The target was the bacterial small ribosomal subunit protein uS9.

Target sequence: MTPPLVQATGRRKRAVARVRVRPGQGRVTINGRQIEDYFPSPAHRSHATEALSVTDTGSLYDVDATISGGGLTGQAGALRLGIARSLESLDADSREKLKRAGLLTRDPRKKESKKYGLKKARKAPQYSKR

Starting binder: DKALKKIMRKLRRLLKRFLRFMREENKKNGGLSEEELKEAYREFKDFAYKMFRRFLKKKGLKPDEKNEKEFRRFMREFRKEFREFVRELKKQ

In silico complex, binder last:
């Protein structure tokens, strides 16, 4: 039995996903079932595993998740956040890609920080001088 | 050169996580068997090489002789650390 490298929790509405990411070959198991069985809809599967696509790590990890509560759409969202948090923890270099895709928060209203010195509406983030 | 050192540092962080979780699993399950330890070692070895190749690719580097030599050095260190870890578990 190979231990996980990280464990994280994702939530969406009433759904809660406890996610463990371990070295593997790209299998995603949910409540003991393969993701294709648990989420028959390709849209739910694609949504739930987007973090693996964004970071191009889908063939490097296995994901074991325990999900409870909510419906399938909410559960896919919970899993999505749990996977993203796990990947951020494993590789800080992935954080930027995950943040840009809105994968690290339920409410991705702010994908860009302040960009302007005097008037920071749309320009590059305020981090420039540091 | 600098990119390779960053890559190797990332691999070492993954190794530390692996060993940390191995300790946690050993506590929960009344001890990991030798077969479980060997299986985990093999799986992490394969994973580490995949991650090495991936990190090289992301930096535009190829798995040439020089880069592969650094990975083999990492694997020697990993093997040593894992043996010491197993010894510590058996002394419990």

All structures and binding effects here were computed, and none was checked by experiment.

## Step 1: Arg17→Asp

With Arg17→Asp in the binder, the target was predicted to find it a far looser partner. Arg17, on the first helix, had hydrogen-bonded to target Ser89, including its backbone, and packed against Ser89 and Leu90. The variant could not be placed reliably. Aspartate is short and cannot donate those bonds, which probably explained the loss.

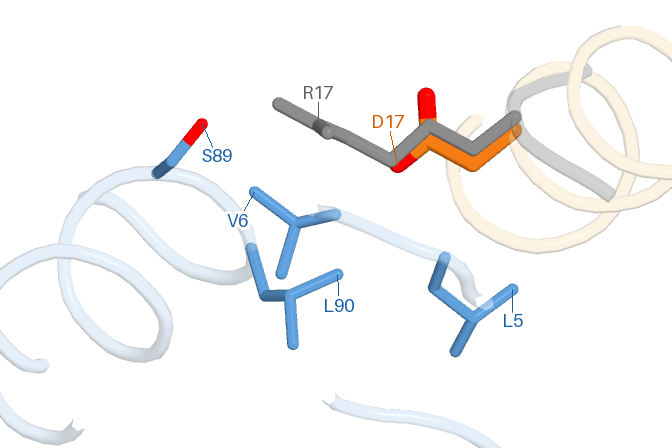
Arg17→Asp laid onto the earlier pose near target Leu5, Val6, Ser89 and Leu90, with the old side chain gray, the new one orange and target residues blue. Only one of the repeated predictions is pictured each time, with dashes for its possible hydrogen bonds; only those that persist from model to model count as bonds in the text.

## Step 2: Glu25→Asp

Glu25→Asp was computed to be about neutral for binding. The binder's first-helix Glu25 had formed a salt bridge with target Arg20, whereas the shorter aspartate made no lasting contact. The bridge apparently contributed little, and the starting design remained the incumbent.

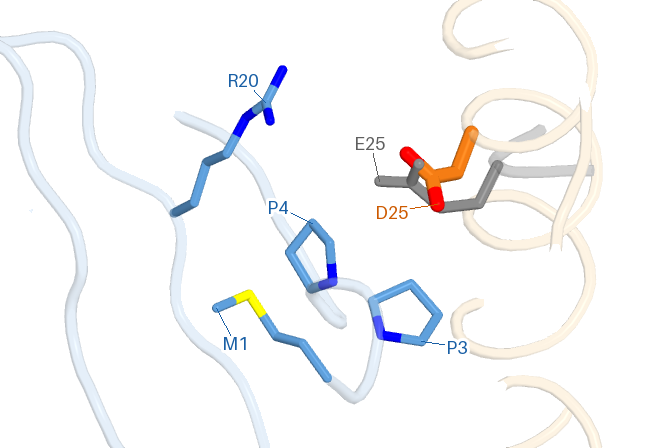
Glu25→Asp near target Pro3, Pro4 and Arg20.

## Step 3: Lys10→Asn/Arg17→Asp

Lys10→Asn/Arg17→Asp came out far behind the incumbent in the predictions. Lys10, on the binder's first helix, had paired with target Asp91 and Asp93, and asparagine removed that charge. No dependable binding mode emerged, but since Asp17 alone had done the same, the cost of Asn10 could not be judged.

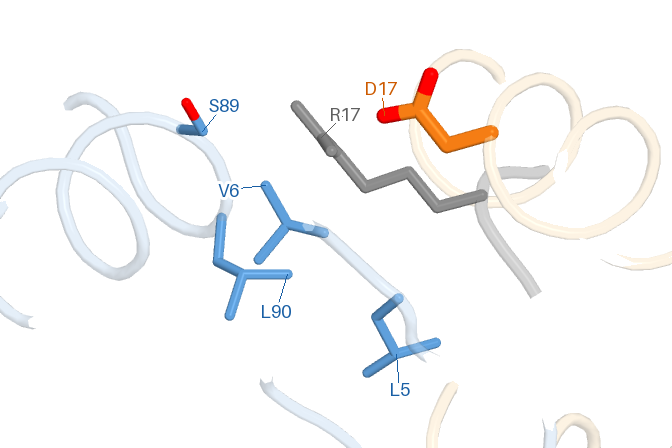
The Arg17→Asp mutation near target Leu5, Val6, Ser89 and Leu90.

## Step 4: Phe21→Leu

Phe21→Leu made the binder a looser predicted partner. Its first-helix Phe21 had lain against target Pro4, Leu5 and Val6, where the N-terminal loop enters a strand. With leucine, the placement became uncertain. Being hydrophobic seemed insufficient here, and the flat phenyl ring probably fitted this stretch better.

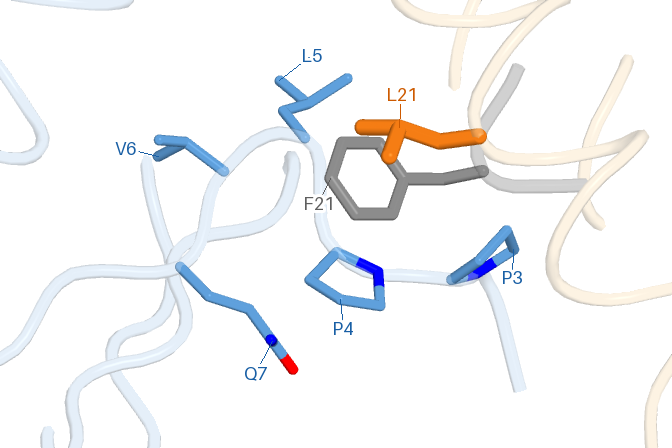
Phe21→Leu beside target Pro4, Leu5 and Val6.

## Step 5: Leu14→Trp/Met51→Leu

The modeled effect of Leu14→Trp/Met51→Leu was unfavorable. On the binder's first helix, Leu14 had only grazed target Leu5 and Leu90, while Met51 on the second had rested on target Leu60. The variant had no trustworthy pose. Tryptophan's bulk or leucine's branching could have disturbed the fit, and neither was tested alone.

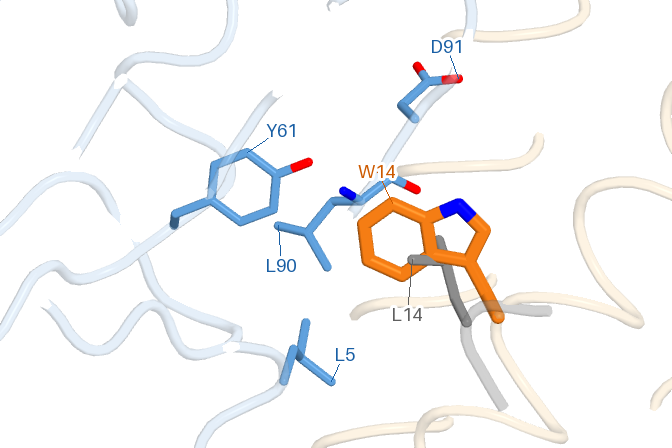
Leu14→Trp near target Leu5, Tyr61 and Leu90.

## Step 6: Phe21→Trp/Phe47→Val

Phe21→Trp/Phe47→Val was predicted to fall far behind the incumbent. The two binder rings had shared target Leu5, with Phe21 also covering Pro4 and Val6, and second-helix Phe47 reaching Pro23 and Tyr61. Enlarging one while shrinking the other left no convincing complex. This nonpolar patch was plausibly sensitive to shape, though the step did not separate the mutations.

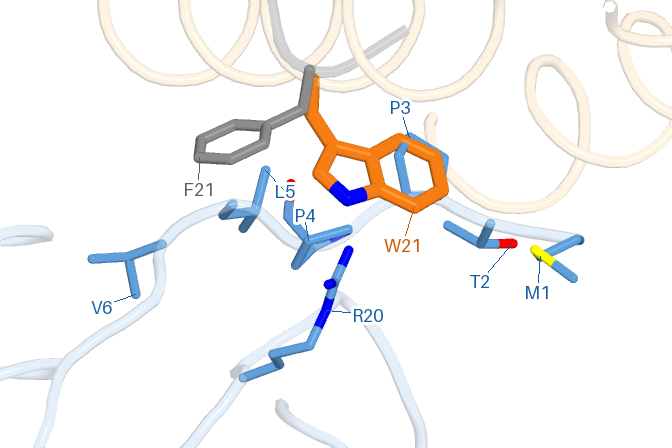
Phe21→Trp laid onto the earlier pose near target Pro4, Leu5 and Val6.

## Step 7: Glu43→Asp/Lys50→Arg

Given Glu43→Asp/Lys50→Arg, the binder was expected to be a tighter partner, and it became the incumbent. Both positions lay on its second helix. Asp43 kept glutamate's hydrogen bond and packing with target Thr2. Arg50 packed against target Leu60 as lysine had, and added hydrogen bonds to the backbone of Gly24 and Ser59.

Arginine's broad guanidinium group suits exposed backbone carbonyls. That offered a plausible explanation, but the gain belonged to the pair.

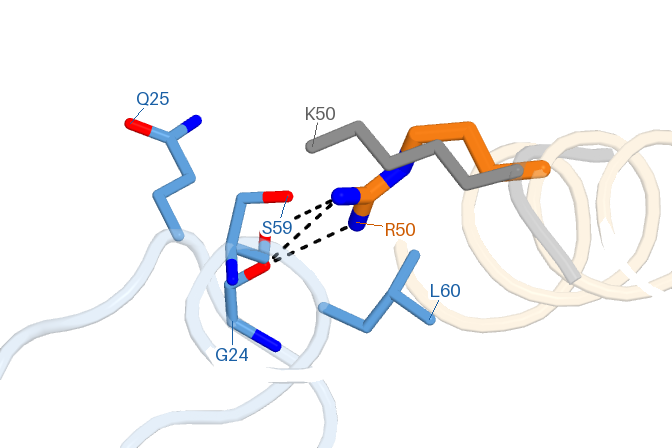
Lys50→Arg near target Gly24, Ser59 and Leu60.

## Step 8: Met22→Leu

Met22→Leu was roughly neutral for predicted binding and was not kept. Either side chain, from the binder's first helix, packed against target Pro3, suggesting that a medium-sized nonpolar residue sufficed. A salt bridge also appeared between binder Lys58 and target Asp91, with no evident net benefit.

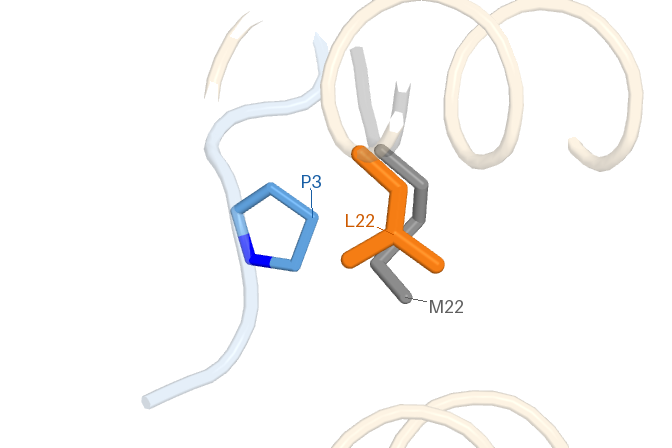
Met22→Leu beside target Pro3.

## Step 9: Arg50→Ile

Arg50→Ile landed far behind the incumbent in the modeling, with no reliable docked position. Isoleucine could in principle pack on target Leu60, but its side chain could not bond to the Gly24 and Ser59 backbone. Since lysine had also been workable, this binder position seemed to need length and a positive tip.

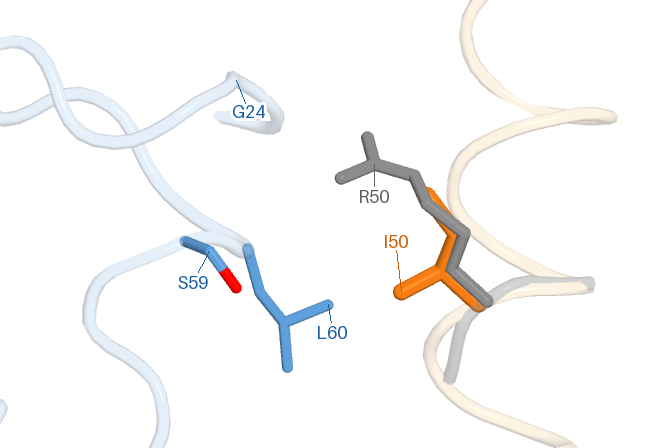
Arg50→Ile laid onto the earlier pose near target Gly24, Ser59 and Leu60.

## Step 10: Ile7→Phe

Ile7→Phe gave the target a tighter predicted partner and was carried forward. Neither residue at this first-helix position touched the target consistently. Elsewhere, binder Phe18 gained packing against target Leu5, while binder Arg17 lost its packing against Leu90. The ring may have adjusted how the helix sat, but the contacts did not explain the improvement.

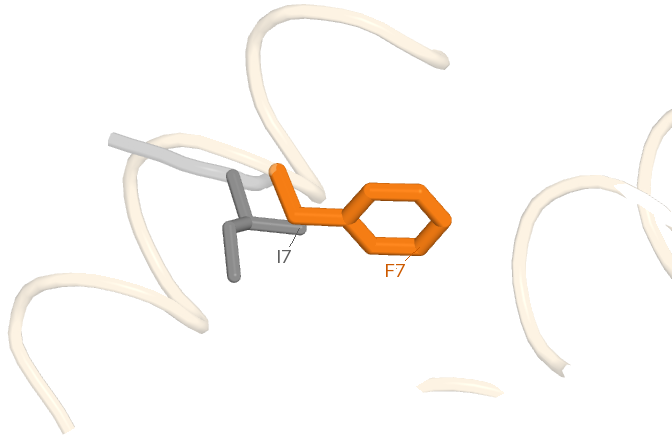
Ile7→Phe, with no target residue close enough to draw.

## Step 11: Arg54→Glu

Arg54→Glu was computed to be unfavorable for binding. From the binder's second helix, Arg54 had hydrogen-bonded to the backbone of target Thr55 and Asp56 and packed against Asp56 and Leu60. Glutamate merely brushed Ser59 and Leu60. New packing of binder Arg17 on Leu90 and binder Glu25 on Pro3 did not compensate. The likely cost was losing a long hydrogen-bond donor.

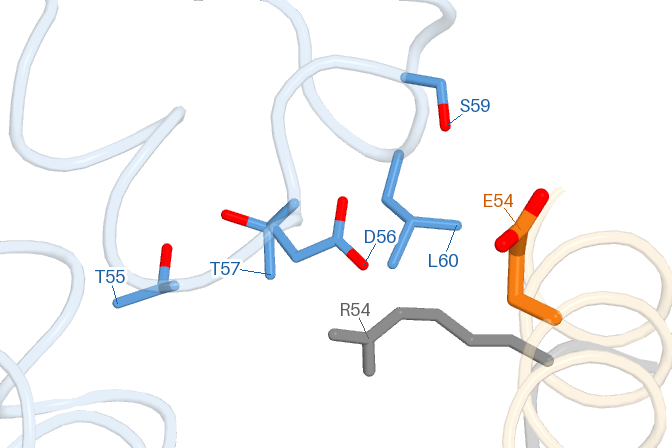
Arg54→Glu near target Thr55, Asp56, Ser59 and Leu60.

## Step 12: Glu25→Asp/Arg54→Ser

Glu25→Asp/Arg54→Ser trailed the incumbent in the predictions. Binder Glu25 had by now been only skimming target Pro4 and Arg20, and aspartate lost even that. Ser54 gave up the bonds to target Thr55 and Asp56 and hardly reached Leu60. Asp25 had been neutral in an earlier background, so serine was the likelier cause, suggesting that even an uncharged residue could not cover arginine's role.

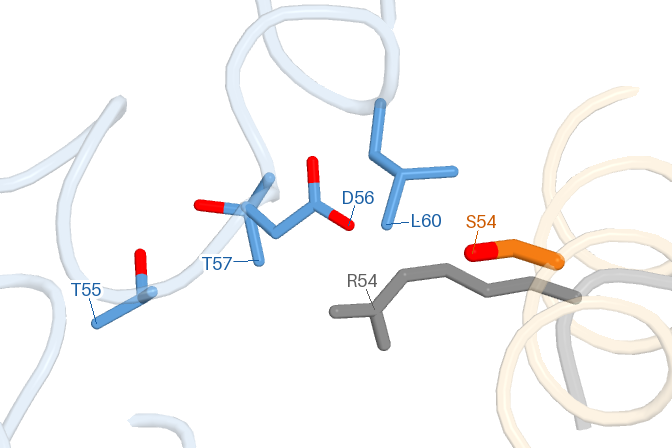
Arg54→Ser near target Thr55, Asp56 and Leu60.

## Step 13: Leu14→Ile/Phe18→Tyr

With Leu14→Ile/Phe18→Tyr, the binder was modeled as a looser partner. Ile14 packed against target Leu90, which leucine had only grazed. One helical turn along, Phe18 had covered target Thr2, Pro3, Leu5 and Pro23, whereas Tyr18 kept Pro3 and Leu5 and traded the others for Pro4.

Binder Arg17, Asp43 and Phe44 also gained packing on target Val6, Pro23 and Leu5, respectively. The interface seemed to have shifted, and the added contacts did not signal a better fit.

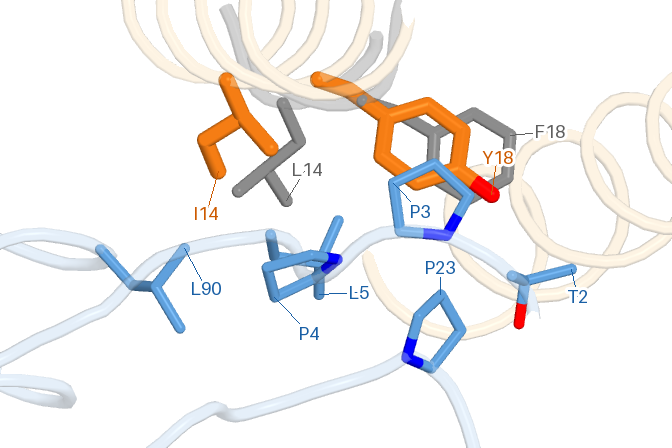
Leu14→Ile/Phe18→Tyr near target Thr2, Pro3, Pro4, Leu5, Pro23 and Leu90.

## Step 14: Lys10→Arg

The predicted effect of Lys10→Arg was unfavorable. In the incumbent, binder Lys10 had both packed against and formed a salt bridge with target Asp91. Arginine bridged to Asp91 and Asp93 but lost the packing. Lysine may have fitted this acidic spot more closely, although the contacts gave no clear explanation.

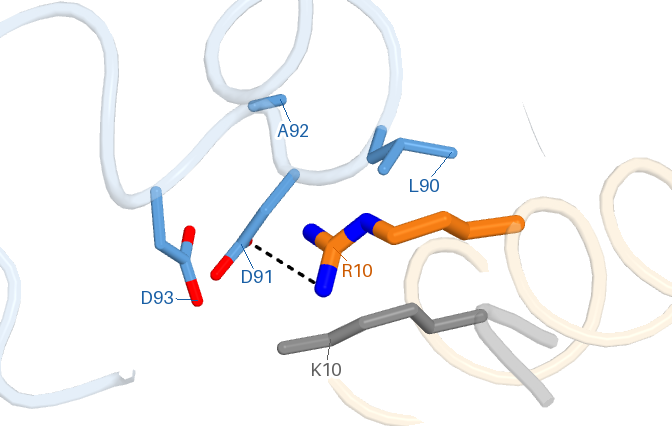
Lys10→Arg near target Asp91 and Asp93.

## Step 15: Leu14→Gln

Leu14→Gln was predicted to finish far behind the incumbent. Like leucine, glutamine touched target Leu5 and Leu90 only lightly, and it also brushed Tyr61. A polar amide in these nonpolar surroundings probably gave up water without finding a bonding partner. Light contact had not made this binder position safe to change.

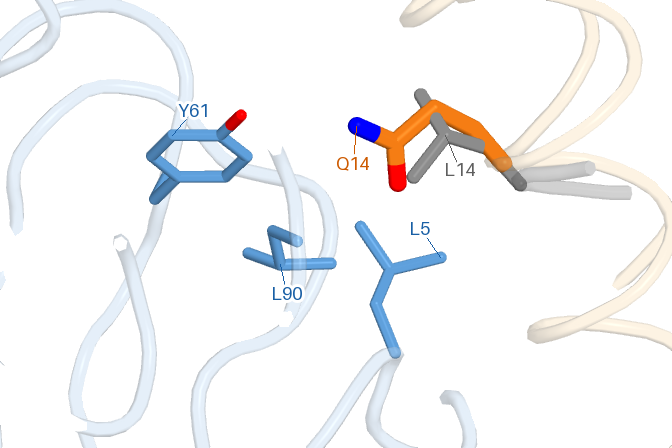
Leu14→Gln near target Leu5, Tyr61 and Leu90.

## Step 16: Phe18→Val

Phe18→Val left the target with a far looser partner in the calculations. Valine retained Leu5 but no longer reached target Thr2, Pro3 or Pro23, and binder Phe21 lost its contact with target Gln7. Prolines pack well against aromatic faces, and a small branched side chain apparently could not span this site.

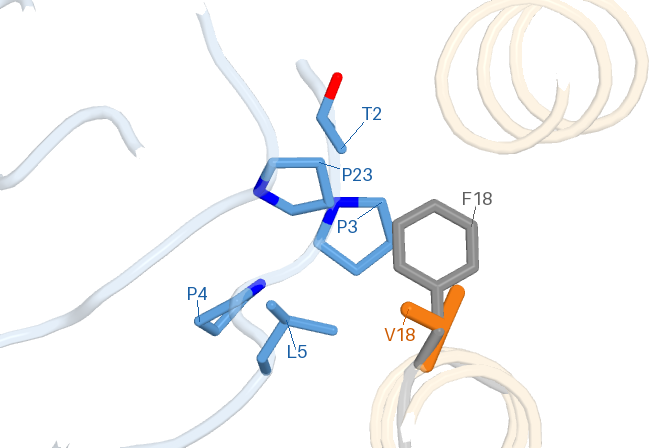
Phe18→Val near target Thr2, Pro3, Leu5 and Pro23.

## Step 17: Phe21→Trp

Phe21→Trp on its own was unfavorable for computed binding. Tryptophan kept the packing on target Pro4, Leu5 and Gln7 and added a hydrogen bond to the Leu5 backbone, but lost Val6. With leucine also having fallen short, this binder position appeared to prefer phenylalanine's particular size and shape.

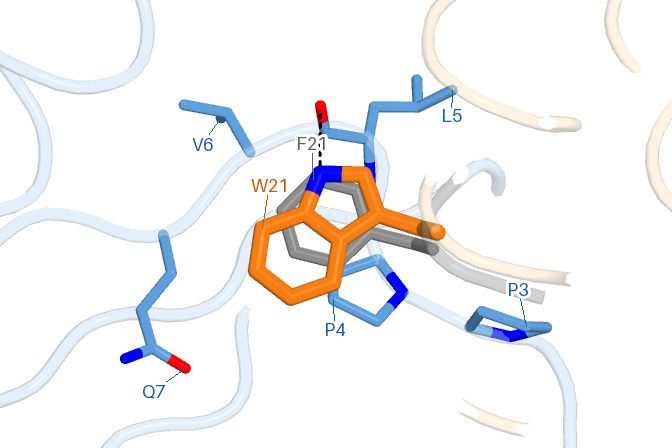
Phe21→Trp beside target Pro4, Leu5, Val6 and Gln7.

## Step 18: Phe18→Tyr

Phe18→Tyr alone came out ahead in the predictions and became the incumbent. Binder Tyr18 preserved the ring's packing against target Thr2, Pro3, Leu5 and Pro23. No new hydrogen bond appeared, so the contacts left the gain unexplained.

The result did point to Ile14, alone or through its interplay with tyrosine, as the liability in step 13. Isoleucine branches close to the backbone and may have sat less well in the helix.

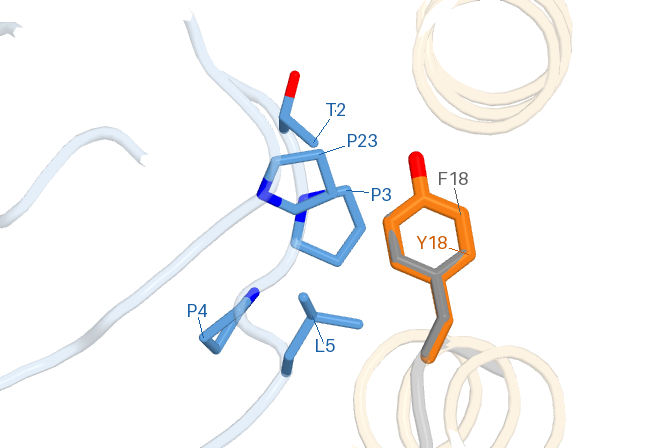
Phe18→Tyr near target Thr2, Pro3, Leu5 and Pro23.

## Step 19: Glu25→Met

With Glu25→Met, the target was expected to find the binder a tighter partner, and the mutation was kept. Methionine exchanged the salt bridge with target Arg20 for packing against Pro3, while binder Phe21 lost its contact with Gln7. As step 2 had suggested, the bridge seemed dispensable, and a flexible nonpolar side chain probably did more by helping to cover the proline.

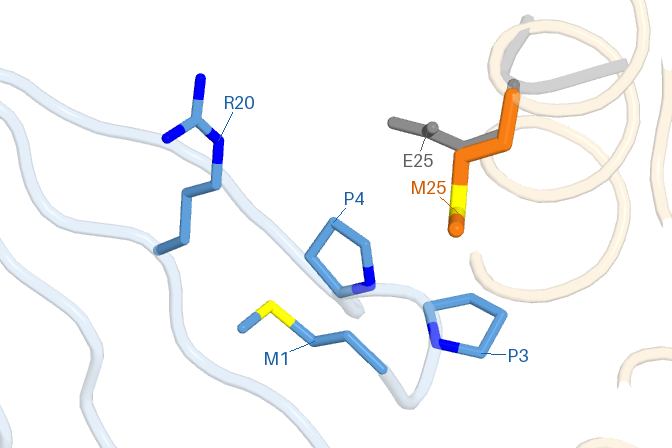
Glu25→Met near target Pro3, Pro4 and Arg20.

## The resulting design

The best design carried Ile7→Phe/Phe18→Tyr/Glu25→Met/Glu43→Asp/Lys50→Arg. It was predicted to bind far better than the starting design, with a confidently modeled interface.

Final binder: DKALKKFMRKLRRLLKRYLRFMREMNKKNGGLSEEELKEAYRDFKDFAYRMFRRFLKKKGLKPDEKNEKEFRRFMREFRKEFREFVRELKKQ

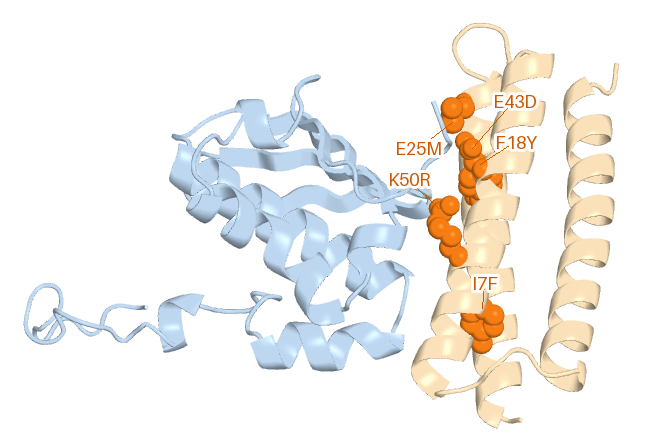
The whole final complex, with the target pale blue, the binder pale orange and side chains that differ from the start as orange spheres.

## What the predictions favored

The predictions favored a fitted nonpolar surface around the target's N-terminal segment and nearby Pro23 and Tyr61. On the binder, that meant aromatic rings at 18 (preferably tyrosine), 21 (phenylalanine) and probably 47, which was never changed alone. Methionine or leucine at 22 and methionine at 25 covered target Pro3, and Asp43 bonded to Thr2. Leucine was preferred at 14, beside target Leu90, and phenylalanine at 7 helped without direct contact.

Around that patch, the models favored long, positive side chains that could reach target backbone or acidic groups. In the final complex, binder Arg17 bonded to target Leu5 and Ser89, Arg50 to Gly24, and Arg54 to Thr55 and Asp56. Binder Lys10 and Lys6 paired with target Asp91 and Asp93, respectively.

The changes to avoid were short, acidic or nonpolar replacements for those arginines, a polar residue at 14, a small one at 18, and resizing Phe21. An extra salt bridge or hydrogen bond did not by itself improve predicted binding when existing packing was lost.